Client: I have a nanobody designed against a Nocardiopsis NTP pyrophosphatase, a hydrolase of non-canonical nucleotides.

The target: MPNPDTPTPEVVAELFARMGIDDQGPRECIAFLAEEVGELAKATRTGDLPGVAEEIGDVGILLHRIALLHGIDLDEAVRAKADLRRARYDAEHAEG

The starting nanobody: EVQLVESGGGLVQAGGSLRLSCVASGITISNRYMAWYRQPPGNERDWVATIAKTFTLYADSVKGRFTVSRDNAKNTLYLQMNSLEPEDTATYYCWDGANSIWGQGTLVTVSS

Folding the sequences together gives this model.
Amino acid sequence: MPNPDTPTPEVVAELFARMGIDDQGPRECIAFLAEEVGELAKATRTGDLPGVAEEIGDVGILLHRIALLHGIDLDEAVRAKADLRRARYDAEHAEG
Amino acid sequence: EVQLVESGGGLVQAGGSLRLSCVASGITISNRYMAWYRQPPGNERDWVATIAKTFTLYADSVKGRFTVSRDNAKNTLYLQMNSLEPEDTATYYCWDGANSIWGQGTLVTVSS
């Protein structure tokens, strides 16, 4: 049973190694991500809740993989971007 | 231009040790997702080890014997290979994940 405390980036890296696709680079992975986003869109449109959960997982795996390949921590990147968007919104809507 | 140049291969007796080097140019290797692969004679290229920002991973066949590391000052990735076995005979390649770029390889021959 995998260790539940293993950080997600390491889980994703081990998965790609185990599957023999560890040499798939960012260009291959972005194409696969586009496919899974399409599947997620279909599951969402058709109200397929188990399908949505599955496709979110696939999208997550591929997004983590692309981040890993570039030396980026996905969670940190999302938090940094959210902080930037919040600050911009606040500045644009400040009384002045 | 990104280039990876492996060196340090050679002939070694079983049980011996070698350290492979992969010197990078055109990129800074700090925190990058990089890996070592090997291609045994007449066989497919196999994954050996990965180094990422916060972790390393190893193929089951090399765990405990091989160590991947990097020296940021020299912009060099290393593979320390201990307790070498004839089955470790292969051309070893360095790979950069972000660009999906390979080095030219360095041959390791382990004799019994």

How does it sit?

Consultant: It covers helical surface and a loop of the target. Numbering runs sequentially along each chain, without an antibody scheme. The binder's Tyr33, in CDR1, lies against the target's Ala13, Leu68 and Leu69 and hydrogen-bonds to Arg65. In CDR2, Phe55 and Leu57 cover the helix around target Ala13. In CDR3, Trp95 meets target Asp23 and Leu69, while Ala98 meets Leu69 and His70. Framework residues Tyr37, Trp47 and Trp102 gather around the target's loop at Asp22 and Asp23.

All structures and effects here come from comparing computed models, not from measurements.

Client: What do the binder mutations L57F and A98M do together?

Consultant: Leu57 rests on target Ala13 and Glu14. Ala98 touches target His70 and shares a backbone hydrogen bond with Leu69. Computed binding goes down relative to the parent, meaning the best design so far. Phe57 also reaches target Ala17, but Met98 loses the backbone bond, and binder Tyr37 and Trp95 lose some packing. A new bond from binder Ser100 to target Asp23 apparently cannot compensate.

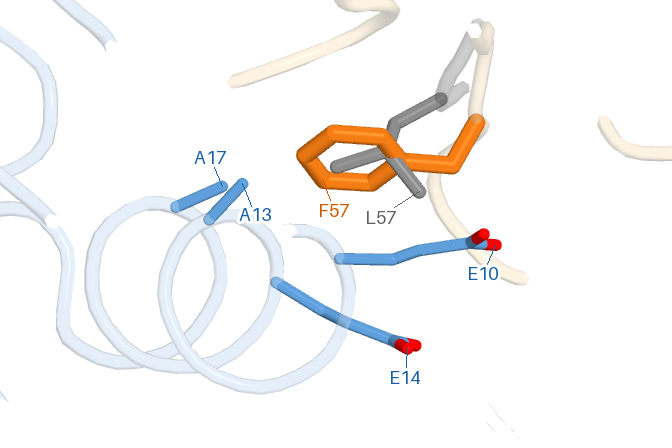
L57F beside target Glu10, Ala13, Glu14 and Ala17, with the old side chain gray, the new one orange and target residues blue. Dashes in these pictures mark polar contacts in a single prediction; the description keeps to bonds found in a majority of the models.

Client: And A98Q with S100N?

Consultant: Ala98 holds that backbone bond, while Ser100, also in CDR3, grazes target Asp23 and Gly25. This mutant is a predicted loss. It has no reliable placement on the target, so contacts cannot show which mutation matters.

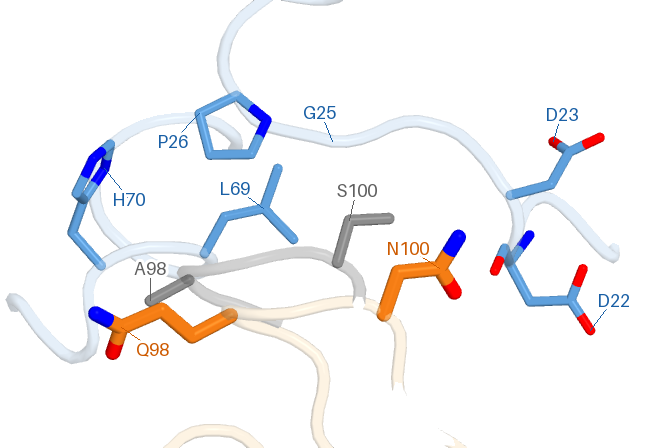
A98Q and S100N with target Asp23, Gly25, Leu69 and His70.

Client: What about Y33F with F55Y?

Consultant: Tyr33 bonds to target Arg65, and Phe55 sits against target Pro9, Glu10, Ala13 and Leu68. Computed binding goes down sharply, and the pose becomes uncertain. One ring loses a hydroxyl and the other gains one, and either change could be responsible.

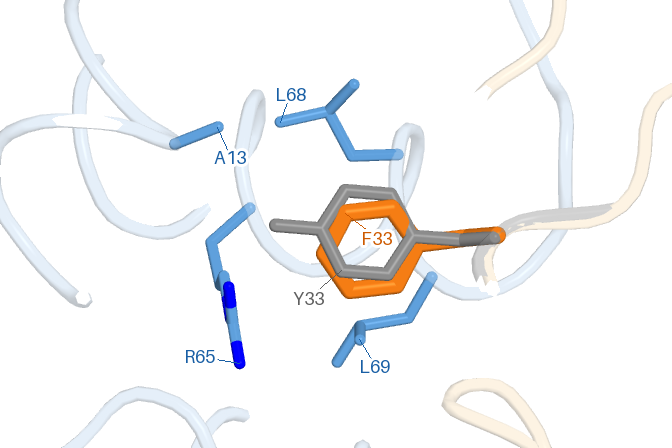
Y33F overlaid on the parent's pose, with target Ala13, Arg65, Leu68 and Leu69.

Client: How does R32H fare?

Consultant: Arg32, in CDR1, has no consistent target contact. The result is a predicted gain, and this mutant becomes the parent. His32 only brushes target Leu69, and binder Tyr37 stops packing against Asp22, so the contacts offer no clear explanation.

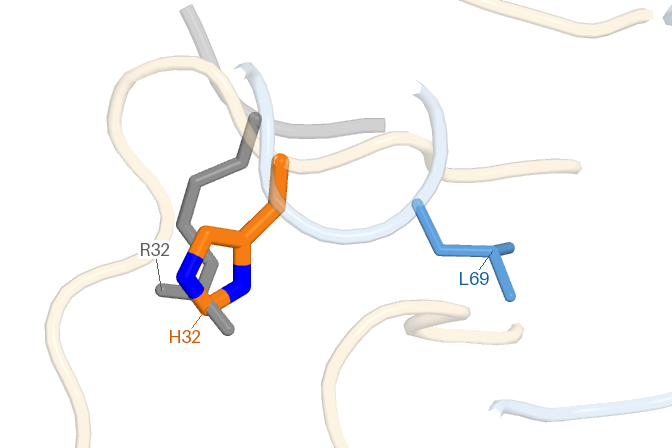
R32H beside target Leu69.

Client: On that parent, what about Y33F with F55H?

Consultant: Here Tyr33 keeps its earlier contacts and also bonds to target Asp22 and, backbone to backbone, Leu69. Phe55 covers the same helical patch. The predicted loss is large, with no dependable pose. Phenylalanine cannot make tyrosine's side-chain hydrogen bonds, and histidine makes position 55 more polar; both may contribute.

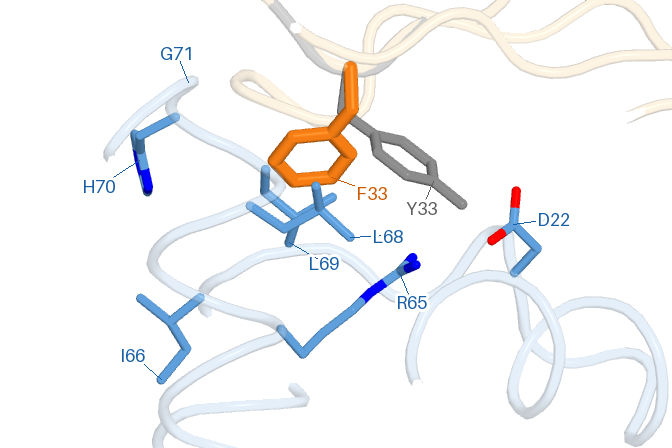
Y33F overlaid on the parent's pose, with target Asp22, Arg65, Leu68 and Leu69.

Client: And F55Y alone?

Consultant: Phe55 contacts target Pro9, Glu10, Ala13 and Leu68. Computed binding goes far down, and the binder cannot be placed confidently. One added hydroxyl is enough, perhaps because this largely nonpolar patch offers it neither room nor a partner.

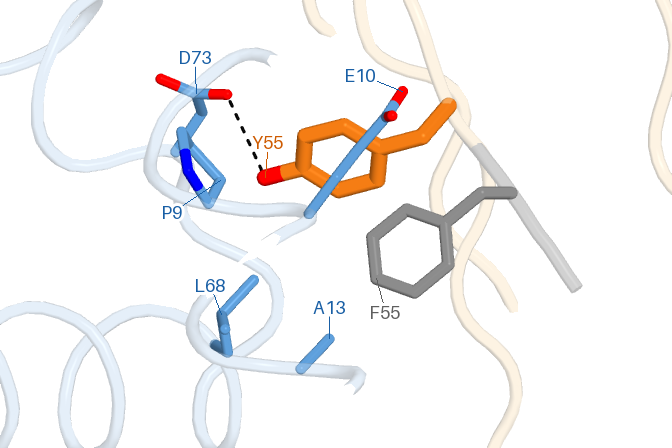
F55Y with target Pro9, Glu10, Ala13, Leu68 and Asp73.

Client: What happens with A52M and F55L?

Consultant: Ala52, in CDR2, lightly touches target Leu68, part of the patch under Phe55. This is a large predicted loss, without a trustworthy pose. Leucine is hydrophobic but lacks the flat ring, and methionine may crowd the site, though their effects cannot be separated.

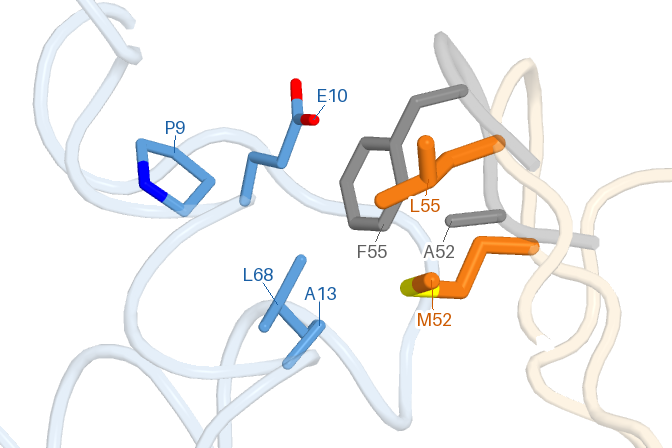
F55L and A52M with target Pro9, Glu10, Ala13 and Leu68.

Client: What does T28D do?

Consultant: Thr28, in CDR1, makes no lasting contact with the target. Computed binding goes up, so Asp28 joins His32 in the parent. The aspartate makes no lasting contact either. An indirect effect on the loop is possible, but the contacts do not explain the gain.

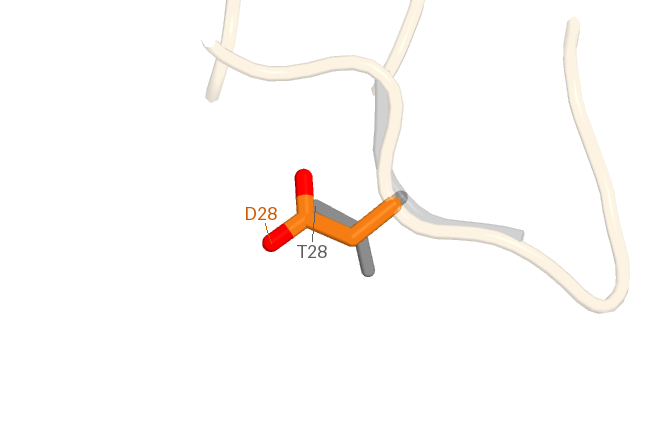
T28D, with no target residue near enough to draw.

Client: How about T50S with K53P?

Consultant: Both are in CDR2, where Thr50 hydrogen-bonds to target Asp22 and Lys53 skims Gly71. The pair gives a predicted gain, and both are carried forward. Ser50 and Pro53 keep those contacts. Binder Trp47 gains packing against target Asp22, and Trp95 against Gly25, while Tyr33 loses its bond to Arg65. Proline may stiffen the loop, or the smaller serine may let it settle, but neither can take sole credit.

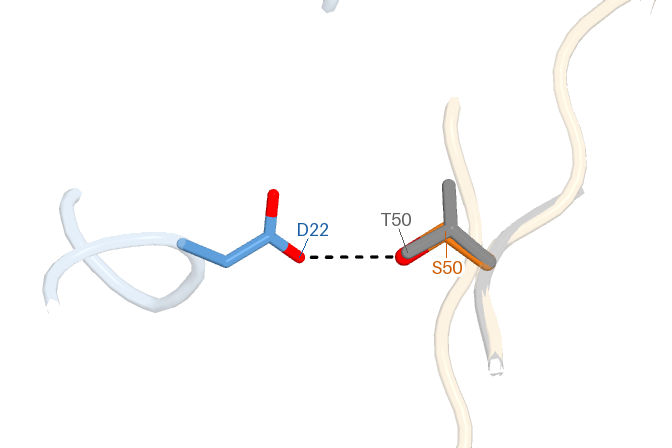
T50S beside target Asp22.

Client: And Y33D with S100I?

Consultant: Tyr33 now lies against target Ala13, Asp22, Leu68 and Leu69, and Ser100 grazes Asp23, Gly25 and Pro26. Computed binding goes down steeply, leaving the pose unresolved. Replacing a ring with a negative charge near target Asp22 is a plausible cause, although isoleucine may contribute.

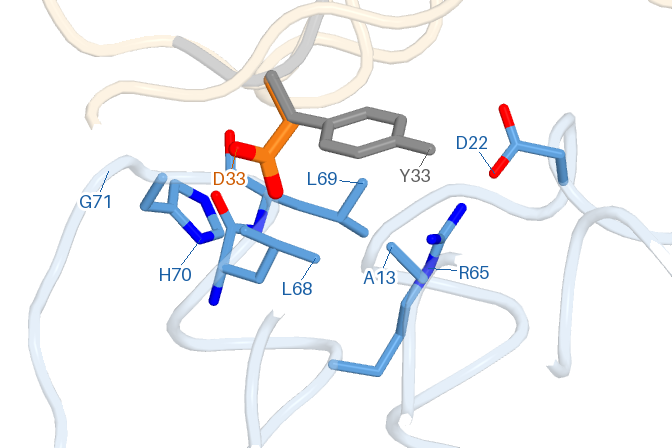
Y33D overlaid on the parent's pose, with target Ala13, Asp22, Leu68 and Leu69.

Client: What about W95N with G97M?

Consultant: Trp95 spans the target's Asp22 through Gly25, plus Leu69. Gly97, also in CDR3, just reaches target Gly25, Pro26 and Leu69. A large predicted loss follows. Asn95 has no steady contact, Met97 takes over much of the tryptophan's surface, and binder Tyr33 loses its backbone bond to Leu69. Covering similar ground from another position apparently does not reproduce the fit.

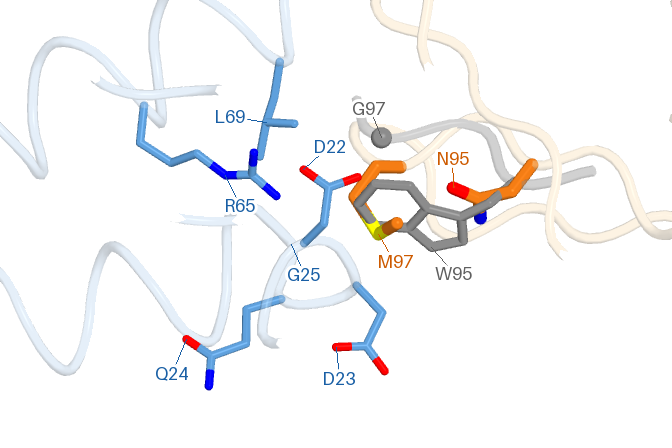
G97M and W95N with target Asp22, Asp23, Gln24, Gly25 and Leu69.

Client: How does H32W compare with the parent?

Consultant: His32 makes only glancing contact with target Leu69 and His70. Computed binding goes down a long way. Trp32 merely brushes His70, and although binder Tyr37 gains a bond to Asp22, Tyr33 loses its Ala13 packing and its backbone bond to Leu69. The bulky ring probably shifts its neighbour.

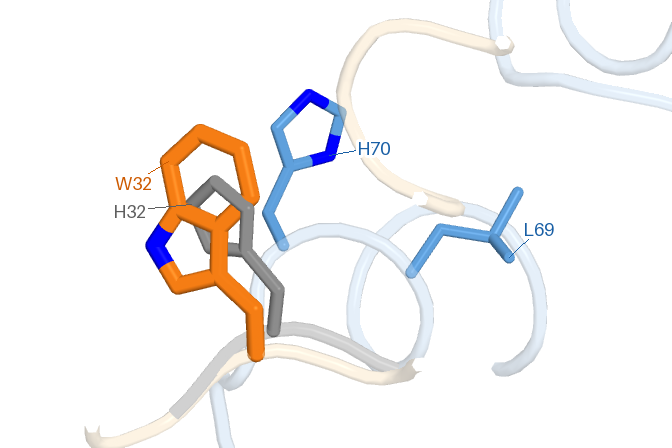
H32W beside target Leu69 and His70.

Client: And F55G?

Consultant: Phe55 still rests on target Pro9, Glu10, Ala13 and Leu68. Removing its side chain brings a large predicted loss and no convincing pose. Glycine presumably leaves the patch uncovered and loosens CDR2.

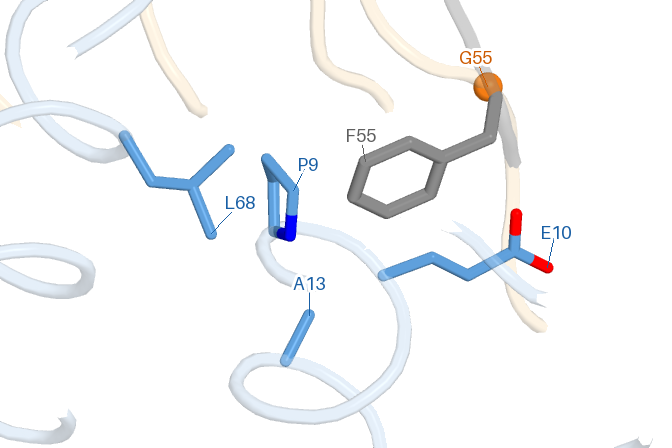
F55G overlaid on the parent's pose, with target Pro9, Glu10, Ala13 and Leu68.

Client: What does A98F do?

Consultant: Ala98 touches target His70 and pairs with the backbone of Leu69. Computed binding goes down heavily. Phe98 still meets His70, but both it and binder Tyr33 lack their backbone bonds to Leu69. The larger side chain may hold the chains apart.

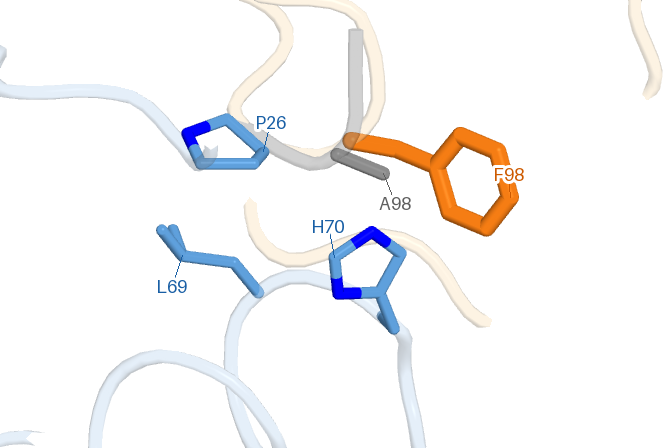
A98F with target Pro26, Leu69 and His70.

Client: What about G97L with S100L?

Consultant: Both original residues lightly touch target Gly25 and Pro26. The mutant shows a large predicted loss, and its placement is uncertain. Two leucines may be too bulky where CDR3 passes the target.

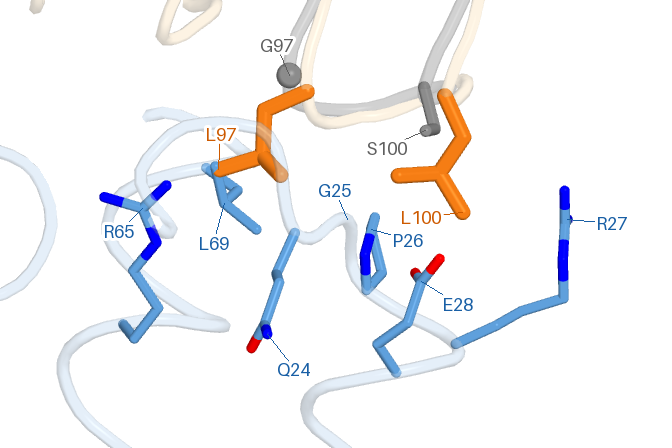
G97L and S100L overlaid on the parent's pose, with target Gln24 through Glu28, Arg65 and Leu69.

Client: And S50A?

Consultant: Ser50 hydrogen-bonds to target Asp22. Computed binding is essentially unchanged, and the parent keeps serine. Ala50 hardly touches Asp22, but binder Trp47 gains a hydrogen bond to it, which may make up for the missing hydroxyl.

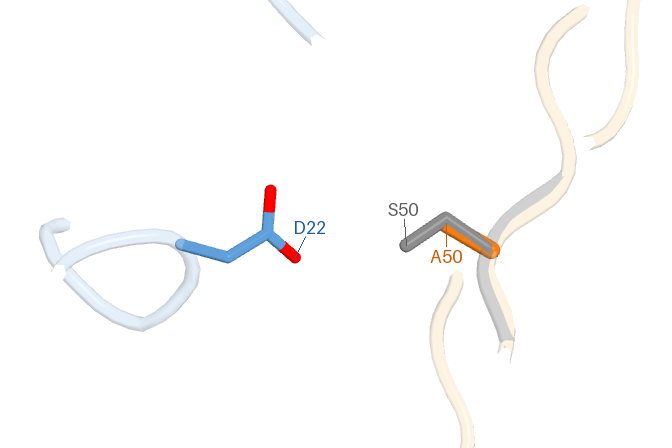
S50A beside target Asp22.

Client: How do F55W and S100R fare?

Consultant: Phe55 occupies the patch around target Ala13, and Ser100 skims Asp23, Gly25 and Pro26. The predicted loss is large, with no reliable pose. An oversized ring would be consistent with the other results at position 55, but arginine's share is unknown.

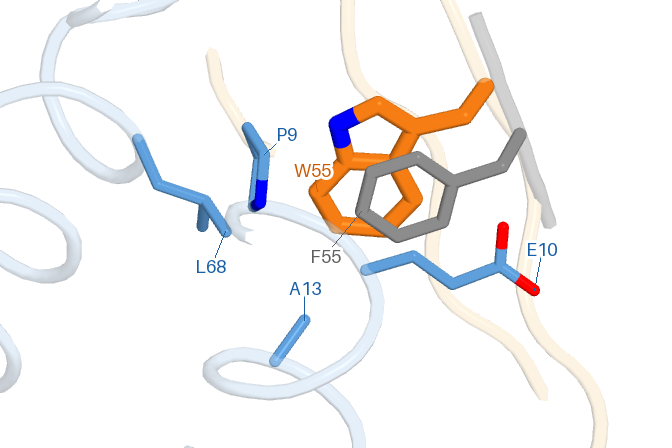
F55W with target Pro9, Glu10, Ala13 and Leu68.

Client: What happens with G97N?

Consultant: Gly97 sits just within reach of target Gly25, Pro26 and Leu69. Computed binding goes far down, and no clear pose emerges. This mutation isolates the position, suggesting that it needs glycine's small size or backbone freedom.

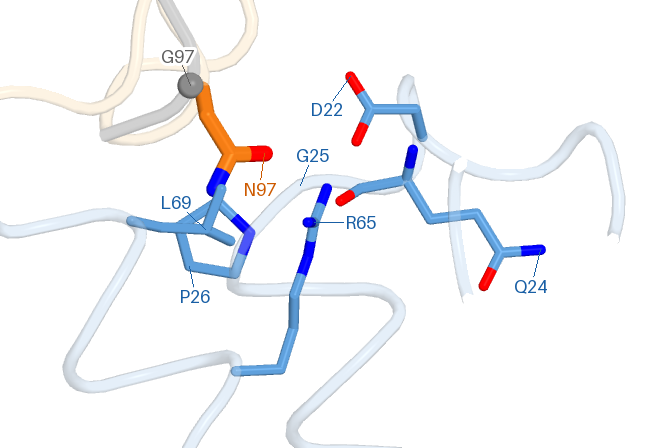
G97N overlaid on the parent's pose, with target Gln24, Gly25, Pro26 and Leu69.

Client: And A98S?

Consultant: Ala98 contacts target His70 and bonds backbone to backbone with Leu69. This is a predicted loss. Ser98 still hydrogen-bonds to Leu69's backbone, but the backbone-to-backbone pairings from binder positions 98 and 33 are gone. Even a small polar addition seems to disturb their alignment.

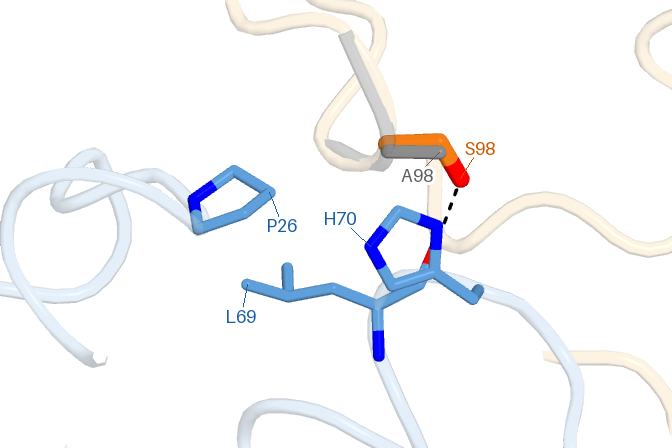
A98S with target Pro26, Leu69 and His70.

Client: Which design comes out best overall?

Consultant: The one carrying T28D, R32H, T50S and K53P, which shows a large predicted gain over the start and has a confidently modelled interface.

Its sequence: EVQLVESGGGLVQAGGSLRLSCVASGIDISNHYMAWYRQPPGNERDWVASIAPTFTLYADSVKGRFTVSRDNAKNTLYLQMNSLEPEDTATYYCWDGANSIWGQGTLVTVSS

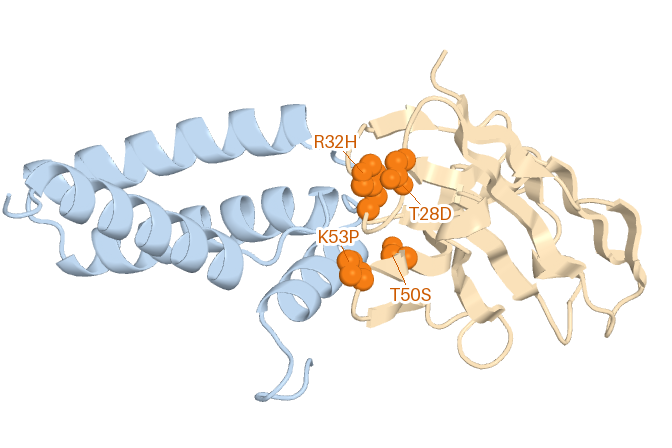
The whole final complex, with the target pale blue, the binder pale orange and side chains that differ from the start as orange spheres.

Client: So what does this target want from a binder?

Consultant: The predictions favor aromatic side chains with a close fit: Phe55 on the target's Pro9, Glu10, Ala13 and Leu68; Tyr33 against Leu68 and Leu69 while bonding to Asp22; and Trp95 along the loop from Asp22 to Gly25. Binder Tyr37, Trp47, Leu57 and Trp102 complete the surface. The evidence is most direct for Phe55, since Tyr33 and Trp95 change only alongside other positions.

They also favor a compact CDR3, with Gly97 and Ala98, and intact backbone bonds from binder positions 33 and 98 to target Leu69. Position 50 accepts serine or alanine. The predicted gains come from around this core, with Asp28, His32 and the Ser50 and Pro53 pair. The models argue against adding a hydroxyl or removing the ring at 55, placing tryptophan at 32, or enlarging 97 or 98.